The target is the N-terminal domain of a G39P-like replicative helicase inhibitor from Oscillospiraceae: MTMEKIIELLAVADAYFGKPQTDESRKAISTVWAKSDLRTAPDDIAEQAFYDVIQHCKWQDKLLPDWLERIQKIQGERLMTERCMHSHRKLQKMLKARAERKLLKE

The starting binder is a nanobody: QVQLVESGGGLVQAGGSLRLSCTASGRTSGIILMAWFRQAPGKEREFLATVLWRSGSPYYMDSVKGRFTISRDKGKNTVYLQMDSLKPEDTAVYYCTAYQDDGIPRLYWGQGTQVTVSS

Predicted structure:
């Protein structure tokens, strides 16, 4: 996730919880977020995960662990979908090749 | 300083629609997002939706997703909330907020506009 998106989502969290961070608190929180696995997540997945978890979050300090867990779940779901799509394409290529060989023999 | 003025509240029948507006004035540079909250009597304040100011990307709480639409007009410094398929449980005072960071992060609140949905 880019630092620009981190700053935007920190602003959403501040608005959601109804209190802005001090400049010092924002720097501390953004540093923790920047050192976490948020930085390696794609922006779209991280953003979706953020909005999924913030709705059920009562305290801001519990947001990051729930957010990271949700990111892992979405990434795992997408990886499983990609594996299914890859297997499907591979099968279709095999069936097409078999059909083409049969046509040539006849 | 940023001043927020809401408009568009009122009385509407269940199933009806209303469009709320909120205009930001003053030193509006550095606004990162605008959002809508509501508060019904005897209940805690509820976050409803936000729009990121630069991109216009909206986000909705599940309670209003599919019924409410947030949008913004950067030229008018205005955020809108289109509320469709209104239910009596949507009765509340609706508040506009703006998050500004021009070096110091600040959250501004409007005075609120009453929405009443009759059955």
């Amino acid at each position: 996730m880019t630092m620009e998106k981190i700053i935007e989502l920190l602003a959403v969290a501040d608005a959601y919880f109804g209190k802005p961070q001090t400049d010092e608190s924002r720097k501390a929180i953004s540093t923790v977020w920047a050192k976490s696995d948020l930085r390696t997540a794609p922006d779209d997945i991280a953003e979706q995960a953020f909005y999924d978890v913030i709705q059920h979050c009562k305290w801001q300090d519990k947001l990051l662990p729930d957010w990271l867990e949700r990111i892992q779940k979405i990434q795992g779901e997408r990886l499983m979908t990609e594996r299914c799509m890859h297997s499907h394409r591979k099968l279709q290529k095999m069936l097409k090749a078999r059909a083409e060989r049969k046509l040539l023999k006849e | 300083q940023v001043q927020l003025v809401e408009s568009g509240g009122g009385l509407v029948q269940a199933g009806g629609s209303l469009r709320l507006s909120c205009t930001a004035s003053g030193r509006t540079s550095g606004i990162i997002l605008m959002a809508w909250f509501r508060q019904a009597p005897g209940k805690e304040r509820e976050f409803l939706a936000t729009v990121l100011w630069r991109s216009g990307s909206p986000y909705y709480m599940d309670s209003v997703k599919g019924r409410f639409t947030i949008s913004r007009d950067k030229g008018k410094n205005t955020v809108y909330l289109q509320m469709d398929s209104l239910k009596p449980e949507d009765t509340a005072v609706y508040y506009c907020t703006a998050y500004q960071d021009d070096g110091i992060p600040r959250l501004y609140w409007g005075q609120g506009t009453q929405v009443t949905v009759s059955s």

Residues are numbered sequentially along each chain, not by an antibody scheme. Nothing here comes from experiment: every structure and every effect on binding is a computational prediction.

The site is largely helical. On the target, a nonpolar stretch of A11, V12, A15 and Y16 lies alongside the acidic E4, E8 and D14. A loop through G18 and P20 leads on to D23 and R26, and a later segment supplies E47, Y51 and Q55. The nanobody meets this surface with all three CDRs and some framework residues. Each mutant is made from the baseline, the best design so far, and compared with it.

## Mutant 1: I32V and D101T

Built from the starting design, the I32V/D101T mutant is predicted to be the weaker binder. In CDR1, I32 rests against target E8 and A11, whereas valine, one carbon shorter, only grazes A11. In CDR3, D101 forms a salt bridge with target R26; threonine keeps contact but has no charge to offer. Either loss could contribute.

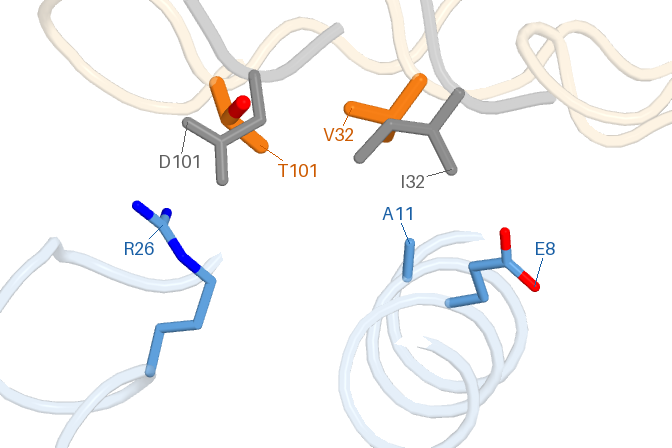
I32V and D101T beside target E8, A11 and R26, with old side chains in gray, new ones in orange and target residues in blue. These views use one predicted model apiece and draw its polar contacts as dashes; some don't hold up in repeat predictions, and the text doesn't count them.

## Mutant 2: Y99F and D101N

The Y99F/D101N pair falls far short of the baseline in predicted binding. In CDR3, Y99 lies against target A11, D14 and P20 and hydrogen-bonds to D14. Phenylalanine lacks the hydroxyl for that bond, and asparagine removes the charge facing target R26. The mutant cannot be placed reliably on the target, so its contacts are unknown.

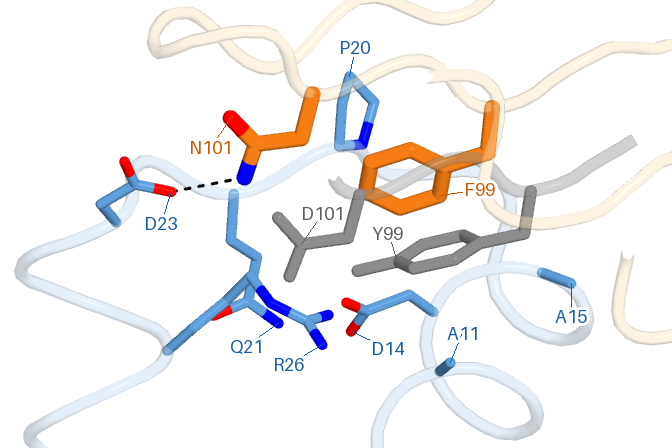
Y99F and D101N near target A11, D14, P20 and R26.

## Mutant 3: I32V and L33D

For I32V with L33D, the computed effect on binding is strongly negative. No dependable complex emerges. L33 in CDR1 normally covers target A11 and V12, and an aspartate there would shed water without gaining a charged partner. That is a plausible cause, since the other I32V mutant suffers less, though its second swap differs.

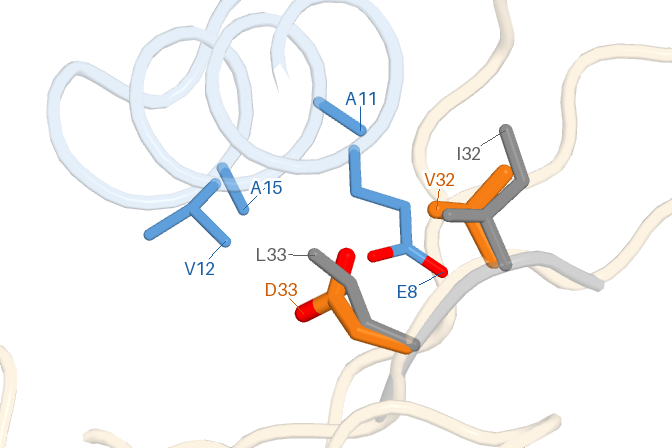
L33D and I32V laid onto the earlier design's pose, with target E8, A11, V12 and A15.

## Mutant 4: Y59H and D101H

Y59H and D101H together give a weaker predicted binder. In CDR2, Y59 leans on target Y51 and hydrogen-bonds to its backbone and to target Q55. The shorter histidine keeps the packing but not the bonds, while H101 makes no lasting contact with the target. Framework F37 picks up target A15, apparently too little to compensate.

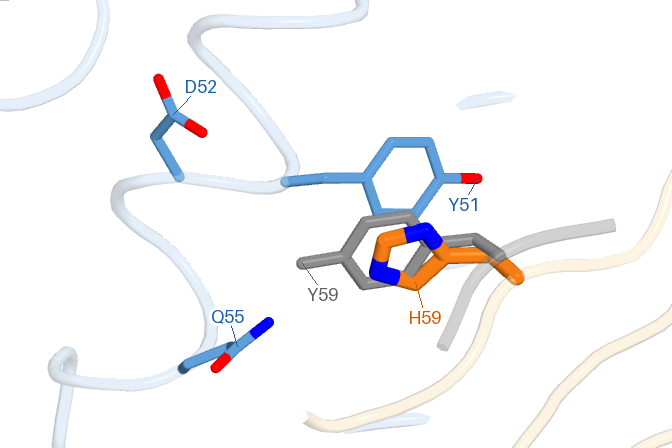
Y59H near target Y51, D52 and Q55.

## Mutant 5: R106K and L107Y

With R106K and L107Y in CDR3, the nanobody is expected to underperform the baseline by a wide margin. Its placement becomes uncertain. R106 only brushes target P20, but L107 nestles against target A15, G18 and P20. A tyrosine ring may be too large for that spot, although the lysine could also matter.

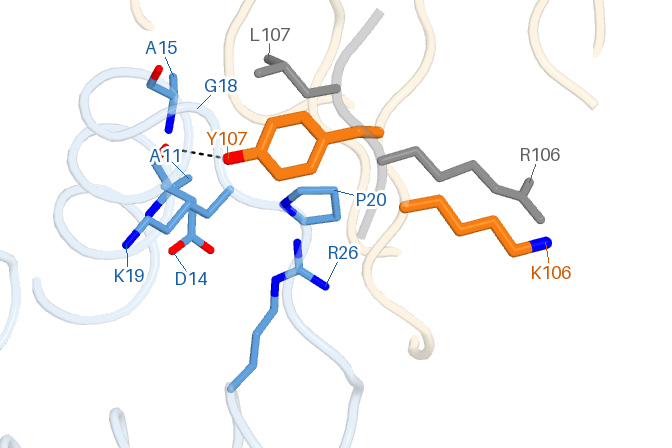
L107Y and R106K near target A15, G18 and P20.

## Mutant 6: D101L and P105A

The computed effect of D101L with P105A is positive for binding, and both swaps enter the baseline. Leucine trades the salt bridge to target R26 for packing, which arginine's long hydrocarbon stem allows. P105 also packed against R26, whereas A105 lightly skims target P20, Q21, D23 and R26. Removing proline may let CDR3 settle differently, but the contacts do not clearly explain the gain. The salt bridge, at least, appears dispensable.

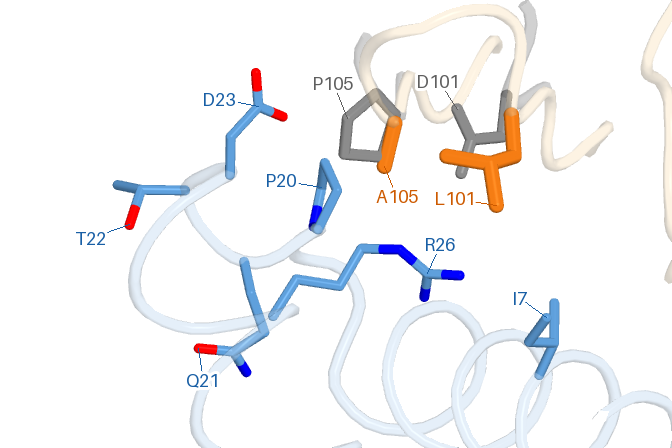
P105A and D101L beside target P20, Q21, D23 and R26.

## Mutant 7: Y59K and L107H

Made from the new baseline, Y59K/L107H is predicted to bind much more weakly. No trustworthy arrangement is found. Lysine removes the ring that lies on target Y51, and histidine puts a polar ring where leucine meets target A15 and P20. Both ring replacements for L107 accompany large losses, hinting that an aliphatic side chain fits better.

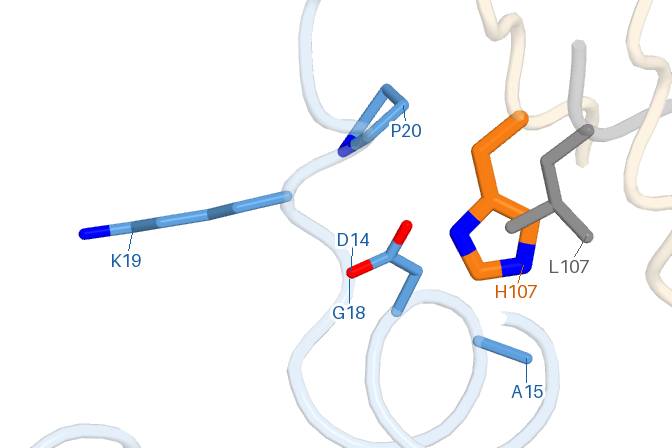
L107H near target A15, G18 and P20.

## Mutant 8: I32Y and L101F

The I32Y/L101F mutant trails the baseline badly in predicted binding. Both swaps put aromatic rings in place of aliphatic side chains, one facing target E8 and A11, the other target R26. Crowding is a reasonable guess, but the modelled complex is too uncertain to show it.

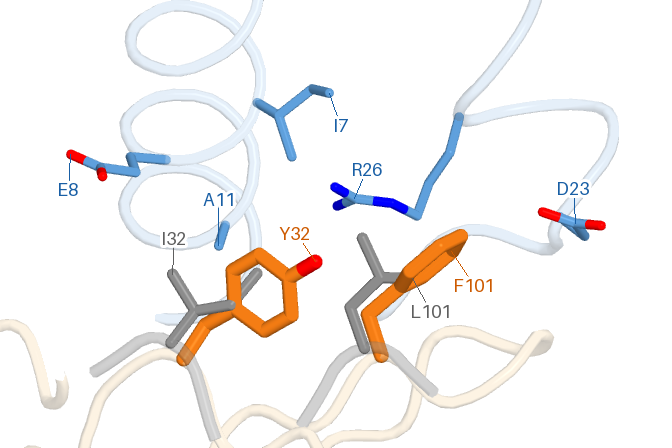
I32Y and L101F near target E8, A11 and R26.

## Mutant 9: Y59L and Y99F

Combining Y59L with Y99F has a large negative effect on computed binding. L59 still meets target Y51, and F99 still lies on target A11 and D14 while adding R26. However, the hydrogen bonds from both tyrosines vanish, suggesting that nonpolar contact alone does not replace them. Elsewhere, I32 loses its packing on target E8, and L101 on target R26.

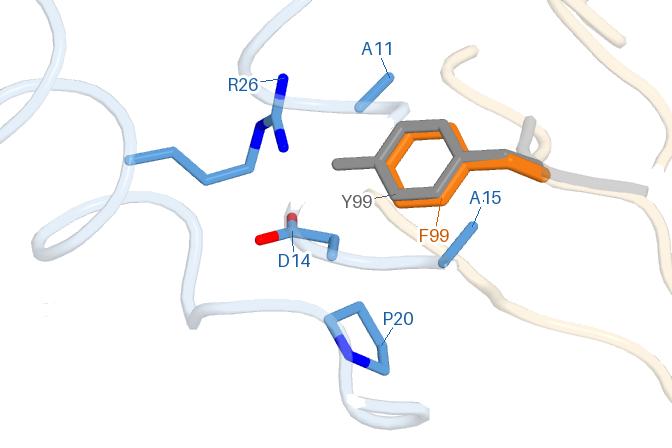
Y99F near target A11, D14, P20 and R26.

## Mutant 10: L52Y and Y59R

The CDR2 swaps L52Y and Y59R yield a stronger predicted binder, and both are carried forward. L52 packed only against target E8. Tyrosine also reaches target V12 and E47, and hydrogen-bonds to E47 and Y51. R59 gives up the old tyrosine's hydrogen bonds but stays against target Y51 and forms a salt bridge with E47, despite approaching the positively charged target K5.

Nearby, binder M61 gains packing on target Y51 and binder D62 on target Q55, while binder F37 leaves target Y16. Engaging E47 probably drives the improvement, though neither swap can be credited alone.

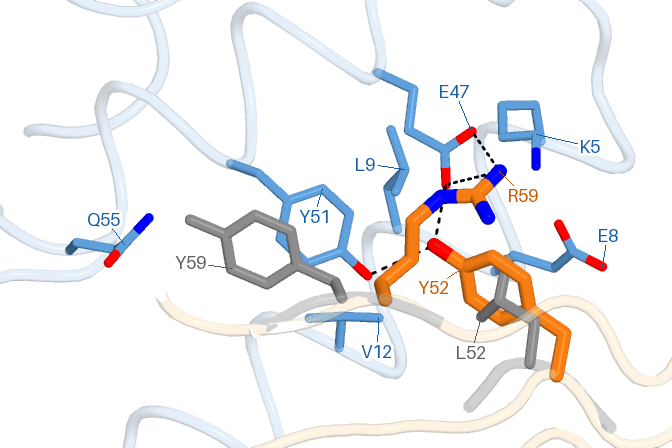
L52Y and Y59R among target K5, E8, V12, E47 and Y51.

## Mutant 11: R54L and Y99N

R54L with Y99N is expected to fall well below the updated baseline. In CDR2, R54 forms a salt bridge with target E4, and leucine finds no stable contact in its place. N99 touches target A11 and hydrogen-bonds to its backbone, but loses D14. Framework contacts rearrange, and I32 and L101 lose some packing. Losing the links to both acidic residues probably outweighs the new bond.

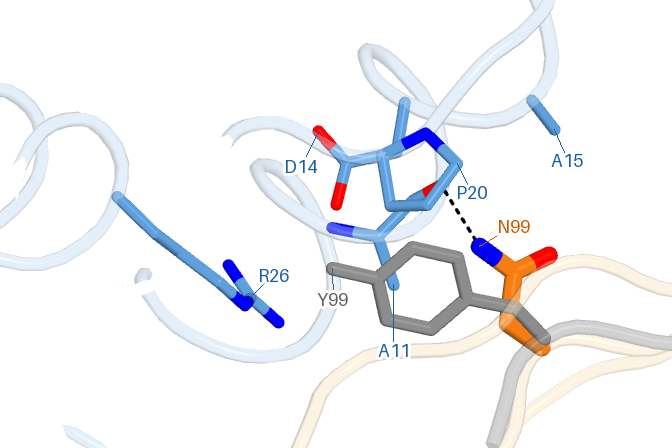
Y99N near target A11, D14 and P20.

## Mutant 12: R59Y and A105Y

For R59Y plus A105Y, the computed outcome is sharply negative for binding. The model offers no reliable complex. Restoring Y59 removes the charge that pairs with target E47, while Y105 brings a large ring to where alanine skims target P20, Q21 and R26. Tyrosine at 59 was compatible with earlier baselines, so suspicion leans toward crowding at 105, although Y59 now has Y52 as a neighbour.

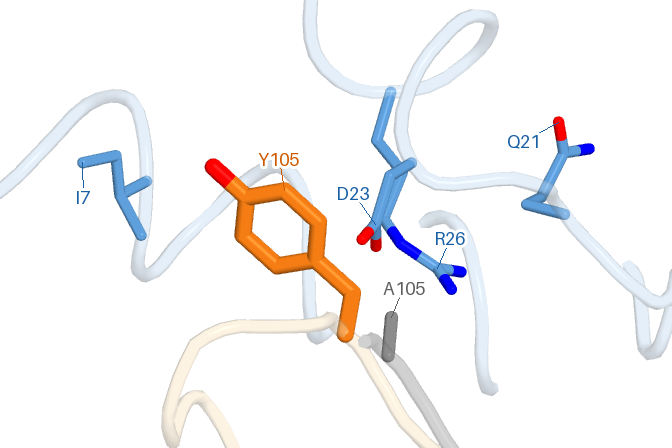
A105Y near target Q21, D23 and R26.

## Mutant 13: Y99V and G103L

The CDR3 mutant Y99V/G103L is predicted to be by far the weaker binder. Its position on the target is unresolved. Valine has neither the reach nor the hydroxyl to bond with target D14. G103 lies at the fringe of target D23 and R26, where leucine could add unwanted bulk or restrict the loop's backbone.

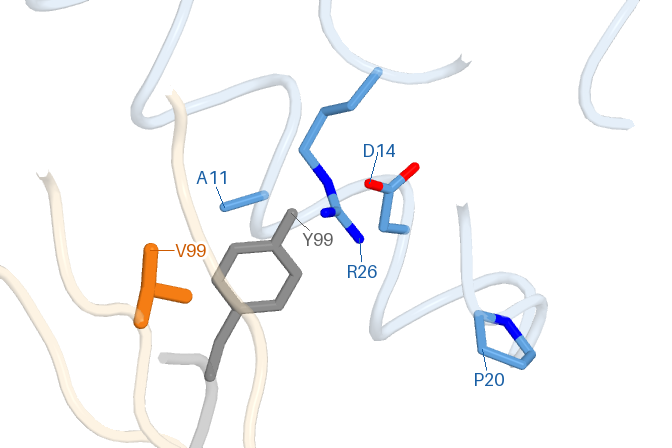
Y99V near target A11, D14, P20 and R26.

## Mutant 14: R54I and R59M

The pair R54I and R59M substantially underperforms the baseline in predicted binding. Binder I54 has no persistent contact, so the bridge to target E4 is gone. M59 preserves packing on target E47 and Y51 but cannot form a salt bridge. Binder T50 gains target Y51, while binder I32 and F47 lose some packing. Relief from repulsion by target K5 apparently does not repay the lost charge pairs.

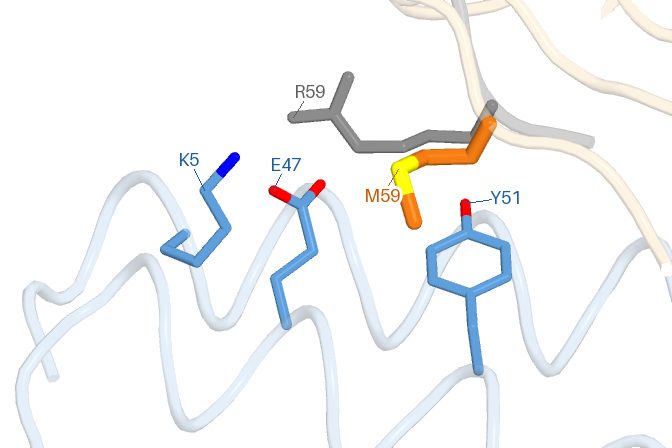
R59M near target K5, E47 and Y51.

## Mutant 15: I32D and Y52W

I32D together with Y52W lowers computed binding greatly. No convincing complex is obtained. Aspartate would set a negative charge beside target E8 and the nonpolar A11. Tryptophan is bulkier than Y52 and lacks the hydroxyl suited to bonding with target E47 and Y51. Either change could be enough.

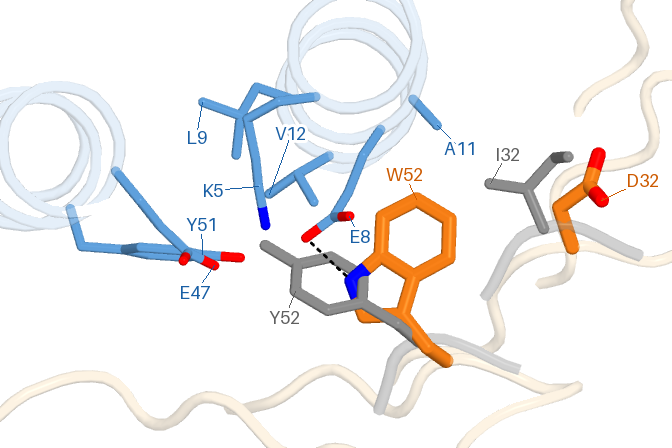
Y52W and I32D near target E8, A11, V12, E47 and Y51.

## Mutant 16: L101A and I104R

Built from the same baseline, L101A/I104R is predicted to be neither appreciably stronger nor weaker, and the baseline stays. A101 keeps only a light touch on target R26, but A105 now packs there, perhaps compensating. I104 had no consistent target contact, and arginine merely grazes target D23 and R26. This part of CDR3 seems to have room for adjustment.

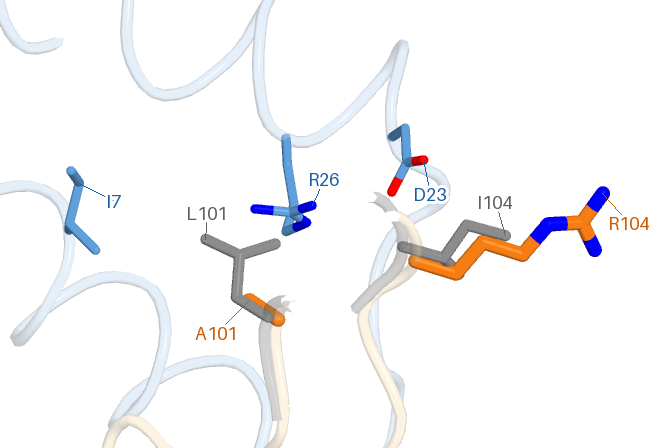
L101A and I104R near target D23 and R26.

## Mutant 17: L101V and I104D

L101V with I104D outperforms the baseline in predicted binding, and both swaps are kept. Valine retains the packing on target R26. D104 rests against target T22 and hydrogen-bonds to the backbone of D23, as suits a carboxylate facing a backbone NH. A105 gains a backbone-to-backbone hydrogen bond with target Q21, and both it and Y99 pack on target P20. I32 loses its packing on target E8, and L107 on target G18. A closer fit between CDR3 and the target loop is the likely benefit, though the swaps are not tested separately.

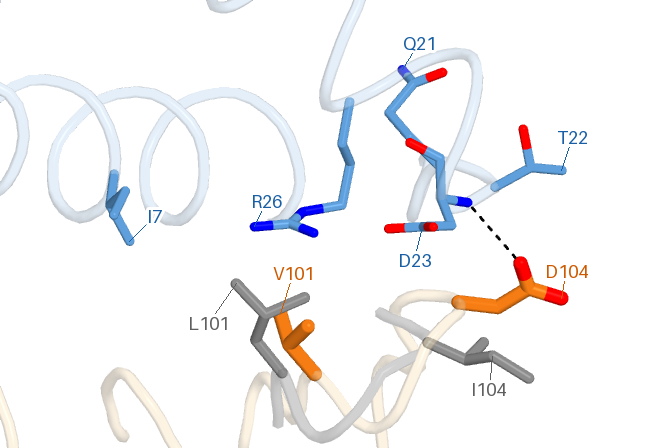
I104D and L101V near target Q21, T22, D23 and R26.

## The resulting design

Mutant 17 is the best design overall: QVQLVESGGGLVQAGGSLRLSCTASGRTSGIILMAWFRQAPGKEREFLATVYWRSGSPRYMDSVKGRFTISRDKGKNTVYLQMDSLKPEDTAVYYCTAYQVDGDARLYWGQGTQVTVSS

Relative to the start, it carries L52Y, Y59R, D101V, I104D and P105A. Its predicted binding is far better, and its interface is modelled with confidence.

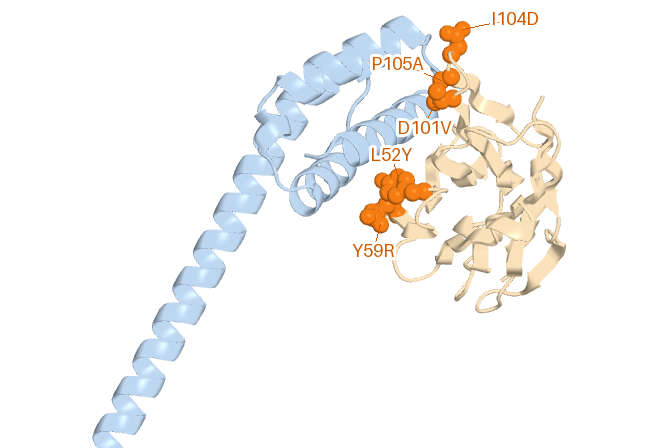
The whole final complex, with the target in pale blue, the binder in pale orange and the side chains that differ from the start as orange spheres.

## What this target wants from a binder

The predictions favor a nonpolar centre with well-placed polar partners around it, though paired swaps make each single-position preference an inference. Binder I32, L33 and L107 supply aliphatic cover for target I7, A11, V12, A15 and P20. Framework F47 and M61 cover target Y16, and D62 bonds to target Q55, but these positions are never varied.

The target's acidic residues call for hydrogen-bond donors and positive charge: binder Y99 for D14, R54 for E4, and Y52 with R59 for E47 and the neighbouring Y51. Every mutant that replaces Y99 or R54 is predicted to be much weaker. Along the target stretch from P20 to R26, the favored combination is a modest aliphatic residue at binder position 101, aspartate at 104 and alanine at 105.

The predictions argue against acidic residues at binder positions 32 and 33, and against aromatic rings at 32, 101, 105 and 107. They also disfavor tryptophan at 52, and nonpolar replacements that keep the packing at 59 or 99 but give up the polar bonds.